# Shaping a minibinder against an AraC effector-binding domain

An arginine flanked by a proline and an aspartate marks a loop on the target, an AraC effector-binding domain-containing protein from Paracoccaceae. The starting design, a 66-residue minibinder, touched that arginine with all three of its helices.

Target sequence: MGYEISVRELGAVRLAGVLHRGDYRKLGSSFERLRDLLAPGDWAQVRRAAAVGHDNPRHIAEADLRAHACVLVTEAFALRPPFEEIRYPAGRYAVMLLRGPCDQLPETGRRFIEDWLAVSGEAAAGPAPYEVYLNDPRDTPPAELLTEVRLPLV

Starting binder: MEITREEAERILEERFEEFVREYLELKRRRGEEEDEEDAKEFARGLFPMFGSPPIDVVERILRRRR

In silico complex, binder last:
Amino acid sequence: MGYEISVRELGAVRLAGVLHRGDYRKLGSSFERLRDLLAPGDWAQVRRAAAVGHDNPRHIAEADLRAHACVLVTEAFALRPPFEEIRYPAGRYAVMLLRGPCDQLPETGRRFIEDWLAVSGEAAAGPAPYEVYLNDPRDTPPAELLTEVRLPLV
Amino acid sequence: MEITREEAERILEERFEEFVREYLELKRRRGEEEDEEDAKEFARGLFPMFGSPPIDVVERILRRRR
Repeated sequence: MGYEISVRELGAVRLAGVLHRGDYRKLGSSFERLRDLLAPGDWAQVRRAAAVGHDNPRHIAEADLRAHACVLVTEAFALRPPFEEIRYPAGRYAVMLLRGPCDQLPETGRRFIEDWLAVSGEAAAGPAPYEVYLNDPRDTPPAELLTEVRLPLV
Repeated sequence: MEITREEAERILEERFEEFVREYLELKRRRGEEEDEEDAKEFARGLFPMFGSPPIDVVERILRRRR
């Protein structure tokens, strides 16, 4: 598994997602729910699948873990229940590129970037990192999947 | 190349099954826990979240196979 971390200036991001409670390994079921909620017309406003893990599994019991299975959307996306909006501001981010499948997304990404943060000299801005899935598994081998973890910095 | 919607759907279904097999094989080679239902859930959840039209995806699949 290869990875690379850099500090980059990123634009603002708008996520629309559905709440997932419990084991992060089951996040795929919440992506299925998200897909079923997207109307055919919504897809014009959808860019990438994304996820936010709100709780650190090292400190929070599995049954209490919260995440969102998300899509990155344009400003034109018609937000409505049960979609929840999560916004990330433009600014500095620690950005980690992961190659290969991760069974416990977003937990795996959080762990790597938080470990890097501890020795980096940077400070987290507060919001949990979000993850974006960069290539299409329909035409990409699992070993070549790319995921980017983005952590807001001060 | 011209392919029908039905042919594109079949190719995508074959790709889904291929992806699951590749995923489980990768986990086996790494000595990691294997669970076919987790692999299917991962793929099923993420495959439709990408916005490329089915025909464009199918063309990429066919190009990669050749």

The arginine is target Arg138. Each step changed the running best, initially the starting binder, and was compared with it. All structures and binding outcomes were computed, not measured.

## 1. Glu41 to Gln and Phe47 to Glu

Both changes lay in the binder's second helix. Glu41 had touched target Gly28 and hydrogen-bonded to Ser29, while Phe47 had rested on target Pro137 and Arg138. With Gln41 and Glu47, predicted binding was much weaker, and the binder could not be placed reliably. Replacing a ring beside proline with a charge may have been costly, but neither change was tested alone.

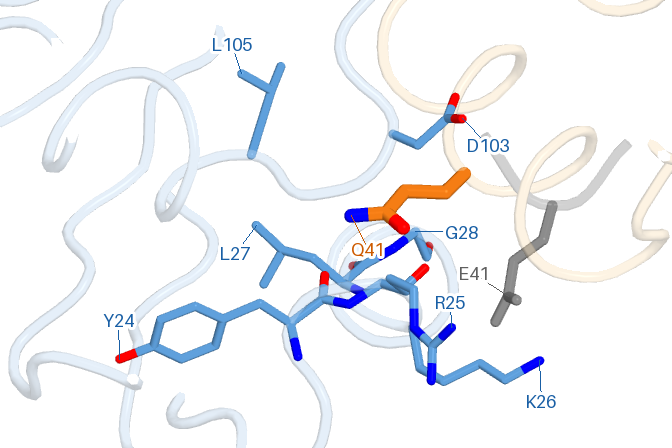
Binder Glu41 to Gln, overlaid on the earlier pose, with the old side chain gray, the new one orange and target residues, including Lys26, Leu27 and Gly28, blue. Here and below, any dashes link polar atoms that lie close in one sampled model; the text follows the consensus of the predictions, so the two can differ.

## 2. Met49 to Glu

Met49, at the end of the binder's second helix, had nestled among target Leu34, Arg35, Trp43 and Ala49. Changing it to Glu was strongly disfavored by the calculation. No dependable pose emerged, probably because this largely nonpolar patch offered a carboxylate little compensation for losing its surrounding water.

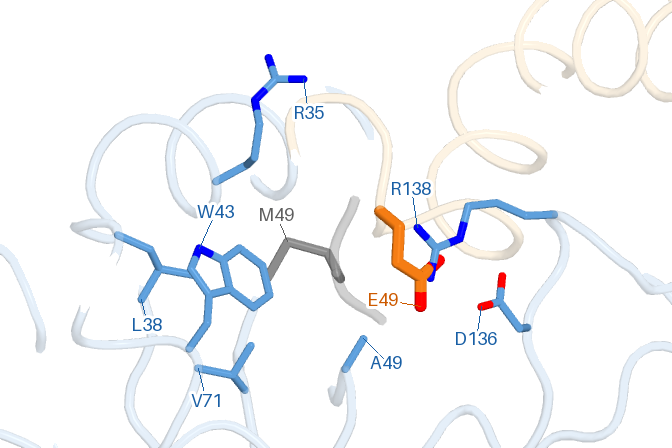
Binder Met49 to Glu, overlaid on the earlier pose near target Arg35, Trp43 and Ala49.

## 3. Glu32 to Asp and Gly45 to Met

Binder Glu32, in a loop, had sat near the like charge of target Asp103. Gly45, in the second helix, had grazed target Gly28, Phe31 and Glu32. Introducing Asp and Met, respectively, was predicted to weaken binding greatly and left the pose uncertain. Methionine may have crowded the target helix, although the loop change could also have contributed.

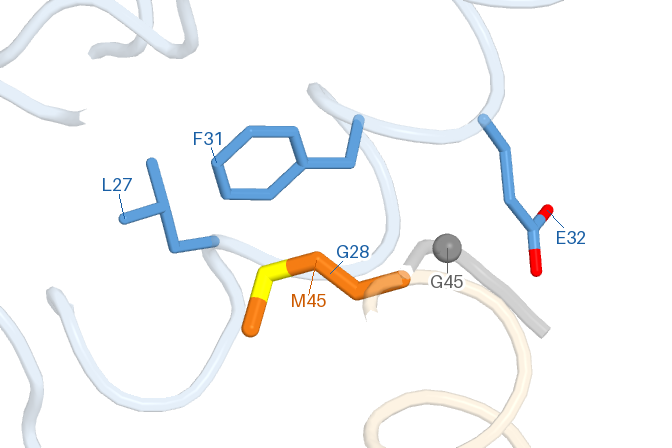
Binder Gly45 to Met, overlaid on the earlier pose beside target Gly28, Phe31 and Glu32.

## 4. Leu46 to Gln

Glutamine replaced Leu46, which had reached from the binder's second helix to target Phe31 and Tyr133. Predicted binding was about the same, and the change was not kept. The binder shifted, bringing Gln46 against target Pro137 and Phe42 against target Pro101 and Asp103, while Asp38 lost its salt bridge to target Lys26. The gains and losses apparently balanced.

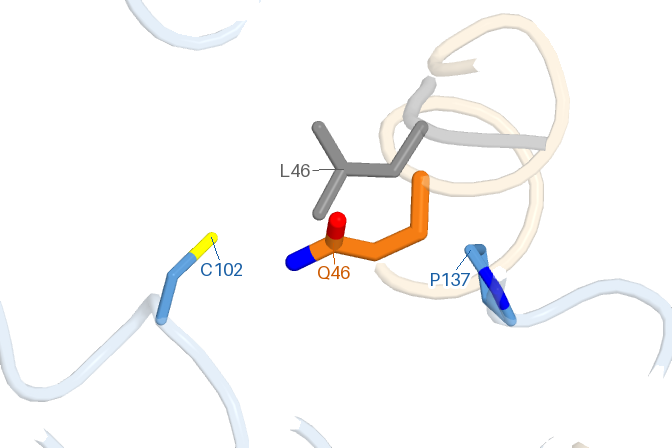
Binder Leu46 to Gln near target Cys102 and Pro137, with the old binder overlaid on the new pose.

## 5. Gly45 to Arg

Binder Gly45, only just in contact with target Gly28, Phe31 and Glu32, became arginine. The calculation strongly disfavored this change and gave no trustworthy pose. Arginine could in principle have paired with target Glu32, but this result and step 3 together suggested too little room for a long side chain.

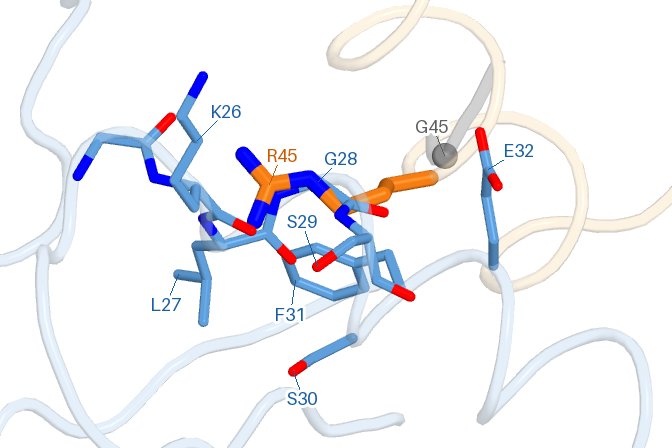
Binder Gly45 to Arg, overlaid on the earlier pose near target Gly28, Phe31 and Glu32.

## 6. Glu22 to Gln and Glu41 to His

Glu22, in the binder's first helix, had leaned on target Pro142, and Glu41 had met target Gly28 and Ser29. Substituting Gln and His left predicted binding essentially unchanged, so the running best stood. Both new residues preserved the packing, and His41 hydrogen-bonded to target Glu32 instead of Ser29. Neither negative charge seemed essential.

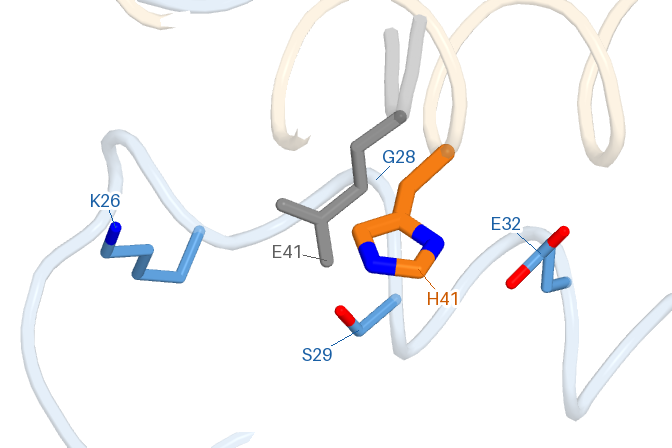
Binder Glu41 to His beside target Gly28, Ser29 and Glu32.

## 7. Phe47 to Leu and Pro48 to Ser

In the binder's second helix, Phe47 had covered target Pro137 and Arg138, and Pro48 had touched target Arg35. Predicted binding was weaker with Leu47 and Ser48, and their contacts could not be assigned with confidence. Leucine lacks a flat aromatic face and serine is polar, so either might have loosened the packing.

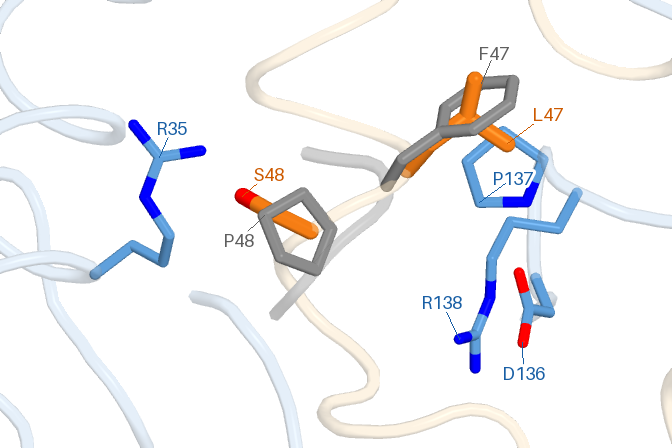
Binder Phe47 to Leu and Pro48 to Ser, overlaid on the earlier pose near target Arg35, Pro137 and Arg138.

## 8. Phe19 to His

Phe19 had extended from the binder's first helix to target Pro137, Pro142 and Leu145. Histidine in its place was predicted to weaken binding sharply, with no reliable placement of the binder. A smaller, more polar ring was probably a poor match for these hydrocarbon side chains.

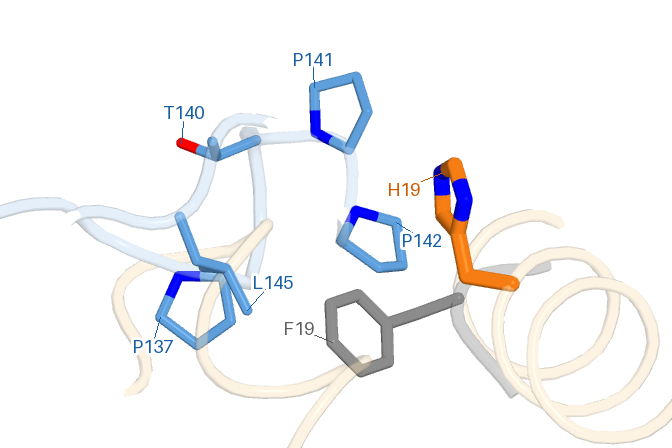
Binder Phe19 to His, overlaid on the earlier pose among target Pro137, Pro142 and Leu145.

## 9. Pro48 to Ala

Binder Pro48, which had rested against target Arg35, became alanine. Predicted binding was stronger, and this variant became the running best. Ala48 touched target Glu32 as well as Arg35, and binder Met49 took over from Leu46 against target Phe31, although Phe47 lost its backbone hydrogen bond to target Arg138. Removing proline's backbone constraint may have let the end of the helix settle differently.

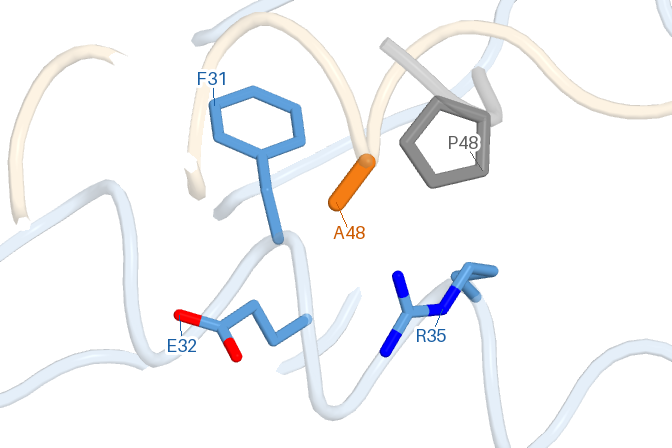
Binder Pro48 to Ala with target Phe31, Glu32 and Arg35.

## 10. Arg15 to Lys and Phe19 to Asn

In the binder's first helix, Arg15 had hydrogen-bonded to the backbone of target Pro137, Arg138 and Thr140, while Phe19 had met target Pro137, Pro142 and Leu145. The Lys and Asn pair was heavily disfavored by the calculation. Lys15 merely brushed target Arg138. Asn19 touched target Pro142 and hydrogen-bonded to the Pro137 backbone, but missed Leu145. Losing arginine's multiple hydrogen-bond donors, the ring's nonpolar surface, or both could explain the result.

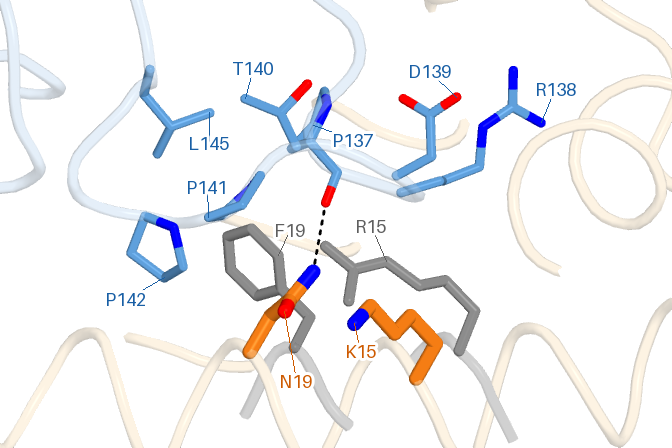
Binder Arg15 to Lys and Phe19 to Asn near target Pro137, Arg138, Thr140, Pro142 and Leu145.

## 11. Phe50 to Gly

Phe50, in the loop after the binder's second helix, had lain along target Asn135, Asp136 and Pro137, with a backbone hydrogen bond to Arg138. Reducing it to glycine was predicted to strengthen binding, and the change was carried forward. Gly50 itself made only glancing contacts, but binder Leu12 reached target Arg138, Ala48 met target Phe31, and Phe47 gained a backbone hydrogen bond to target Arg35. Glycine's flexibility may have allowed a rearrangement worth more than the contacts it cost.

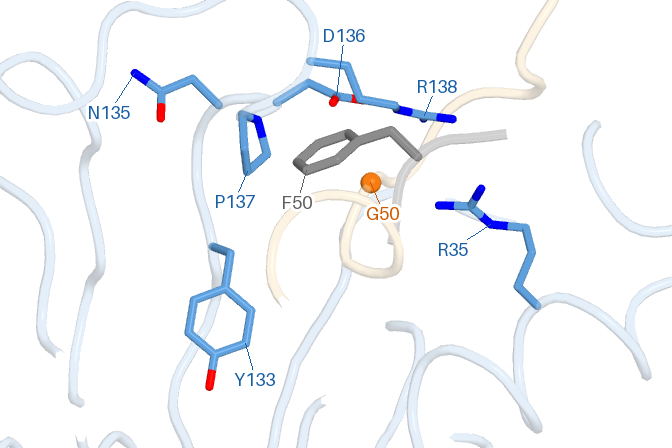
Binder Phe50 to Gly near target Arg35, Asn135, Asp136, Pro137 and Arg138.

## 12. Met49 to Tyr and Pro54 to Glu

Binder Met49 by now lay against target Phe31 and Tyr133, while Pro54, in the third helix, skimmed target Arg138. The calculation favored changing them to Tyr and Glu, and both entered the running best.

Tyr49 contacted target Leu27, Phe31 and Tyr133 and hydrogen-bonded to the Leu105 backbone. Binder Gly50 and Gly51 gained backbone hydrogen bonds to target Arg35 and Asp136, respectively, while Glu54 remained marginal. A ring tipped with a hydroxyl plausibly suited this aromatic pocket, though the two changes were never separated.

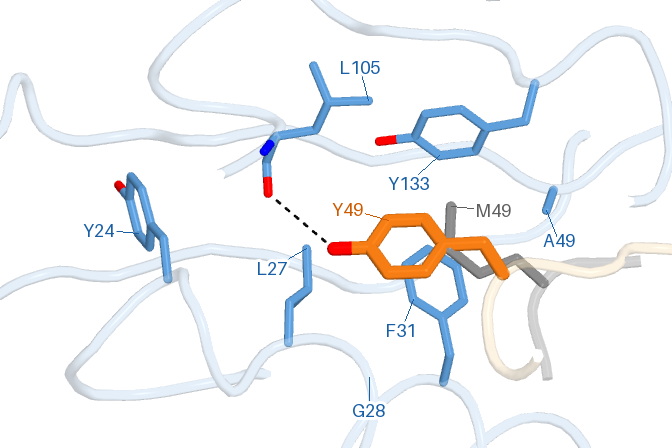
Binder Met49 to Tyr among target Leu27, Phe31, Leu105 and Tyr133.

## 13. Phe19 to Met and Phe47 to Asp

Binder Phe19 had been touching target Pro142 and Leu145, and binder Phe47 target Pro137 and Arg138. With Met19 and Asp47, predicted binding was far weaker. Met19 only grazed target Pro137. Asp47 stayed against target Arg138 and made a backbone hydrogen bond to Arg35, but left Pro137 and formed no salt bridge. Lost aromatic packing at either position was a likely cause.

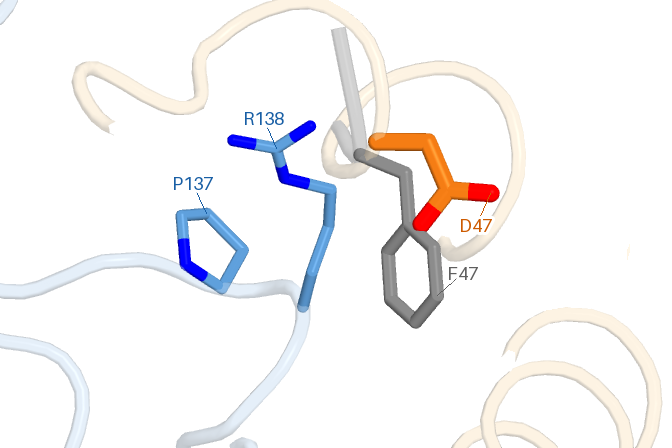
Binder Phe47 to Asp beside target Pro137 and Arg138.

## 14. Gly51 to Phe

Phenylalanine replaced binder Gly51, a loop residue with a backbone hydrogen bond to target Asp136. Predicted binding held roughly level, and the running best retained glycine. Phe51 kept the bond and reached a broad patch including target Phe31, Leu34, Leu38, Trp43 and Val71. However, binder Tyr49 lost its hydrogen bond to target Leu105, and Pro53 left target Trp43. Those losses may have offset the added packing.

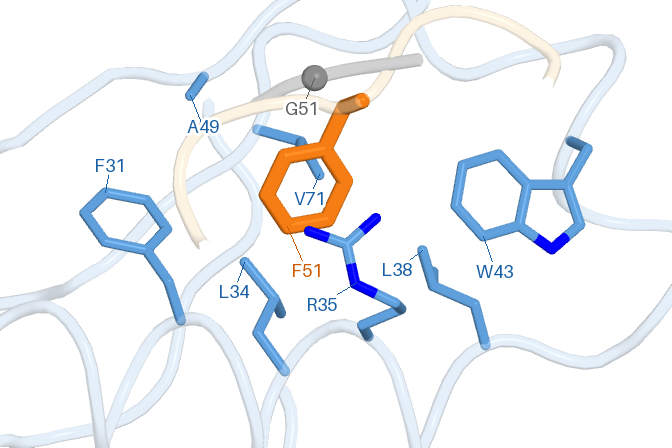
Binder Gly51 to Phe among target Phe31, Leu34, Leu38, Trp43 and Val71.

## 15. Phe42 to Met and Phe47 to Trp

From the binder's second helix, Phe42 had contacted target Pro101, Cys102 and Asp103, and Phe47 had contacted target Pro137 and Arg138. Changing them to Met and Trp made little difference to predicted binding, and neither was adopted. Met42 met target Arg25 and Asp103, Trp47 kept both of its predecessor's partners, and binder Tyr23 and Lys27 gained polar contacts with target Asp103. Another aromatic ring seemed acceptable at position 47.

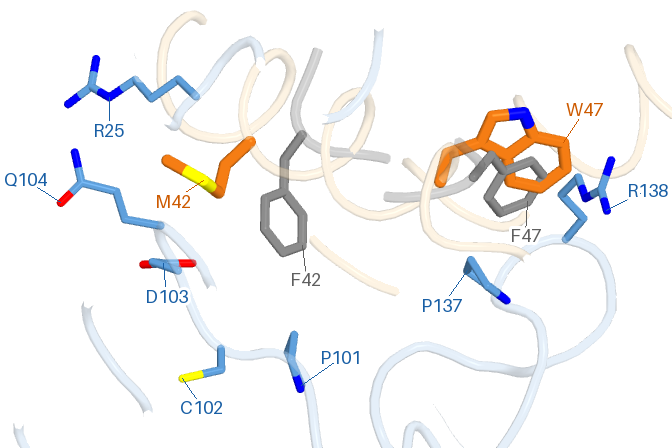
Binder Phe42 to Met and Phe47 to Trp with target Arg25, Pro101, Asp103, Pro137 and Arg138.

## 16. Phe47 to Trp and Tyr49 to Glu

Binder Phe47, against target Pro137 and Arg138, again became Trp. Glu replaced Tyr49, which had engaged target Leu27, Phe31, Tyr133 and the Leu105 backbone. The pair was predicted to weaken binding severely, leaving no credible pose. Since Trp47 had been tolerated in step 15, a charge in the aromatic pocket was the likelier cause, consistent with step 2.

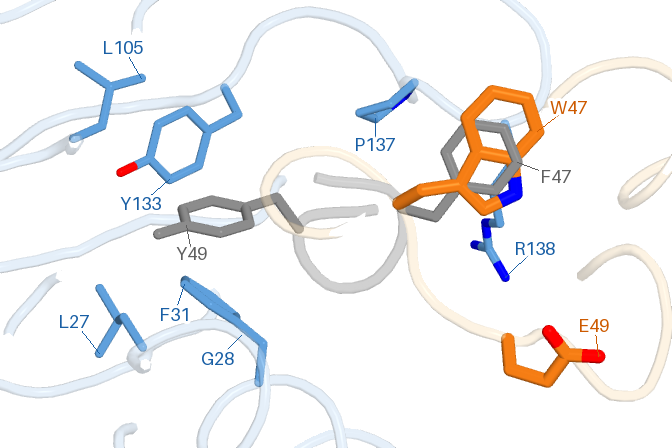
Binder Phe47 to Trp and Tyr49 to Glu, overlaid on the earlier pose near target Phe31, Tyr133, Pro137 and Arg138.

## 17. Leu26 to Gly

Leu26, in the binder's first helix, had touched target Pro101 and Ala143. Predicted binding was similar with glycine there, and leucine stayed. Gly26 had no consistent contact with the target, suggesting that the leucine's packing had contributed little.

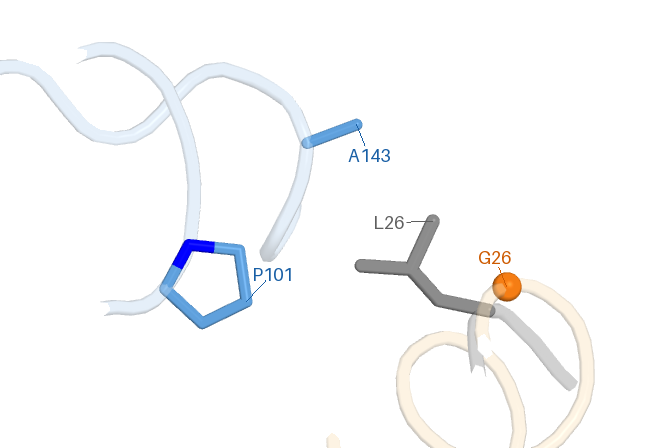
Binder Leu26 to Gly near target Pro101 and Ala143.

## The resulting design and its site

The best design overall came from step 12 and carried Pro48 to Ala, Met49 to Tyr, Phe50 to Gly and Pro54 to Glu. Its predicted binding was much stronger than the starting binder's, and its interface was modelled with confidence.

Final binder: MEITREEAERILEERFEEFVREYLELKRRRGEEEDEEDAKEFARGLFAYGGSPEIDVVERILRRRR

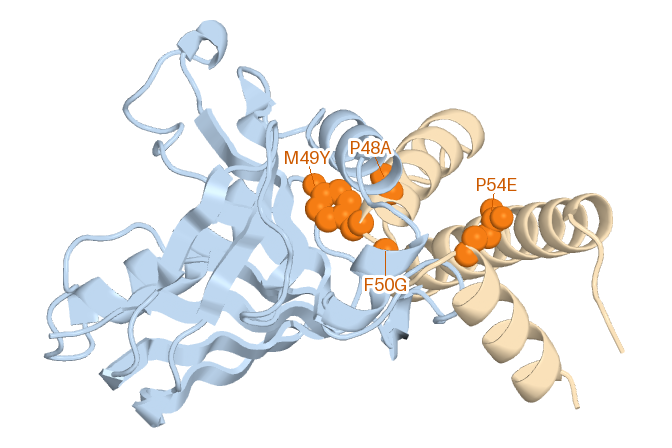
The whole final complex, with the target pale blue, the binder pale orange and side chains that differ from the start as orange spheres.

The predictions favored large, uncharged side chains at three binder positions: Phe19 against target Pro142 and Leu145, an aromatic ring at 47 against target Pro137 and Arg138, and Tyr49 among target Leu27, Phe31 and Tyr133, with a hydrogen bond to the Leu105 backbone. They also favored small residues flanking position 49, alanine at 48 and glycine at 50. In the final model, the binder loop from Gly50 to Ser52 made backbone hydrogen bonds with target Arg35, Asp136 and Arg138.

Binder arginines completed the modelled hold on the target loop. Arg15 bonded to the backbone of target Arg138 and Thr140, and Arg60 and Arg64 engaged target Asp139, though none was tested alone. Binder positions 22, 26, 41, 42, 46 and 51 tolerated the substitutions tried.

The calculations argued against glutamate at binder position 49, long side chains at 45 and polar replacements at 19. Every variant without an aromatic ring at 47 was also disfavored, although each carried a second change. Above all, the predictions favored well-placed aromatic side chains, with small residues nearby that appeared to let the backbone fit the target.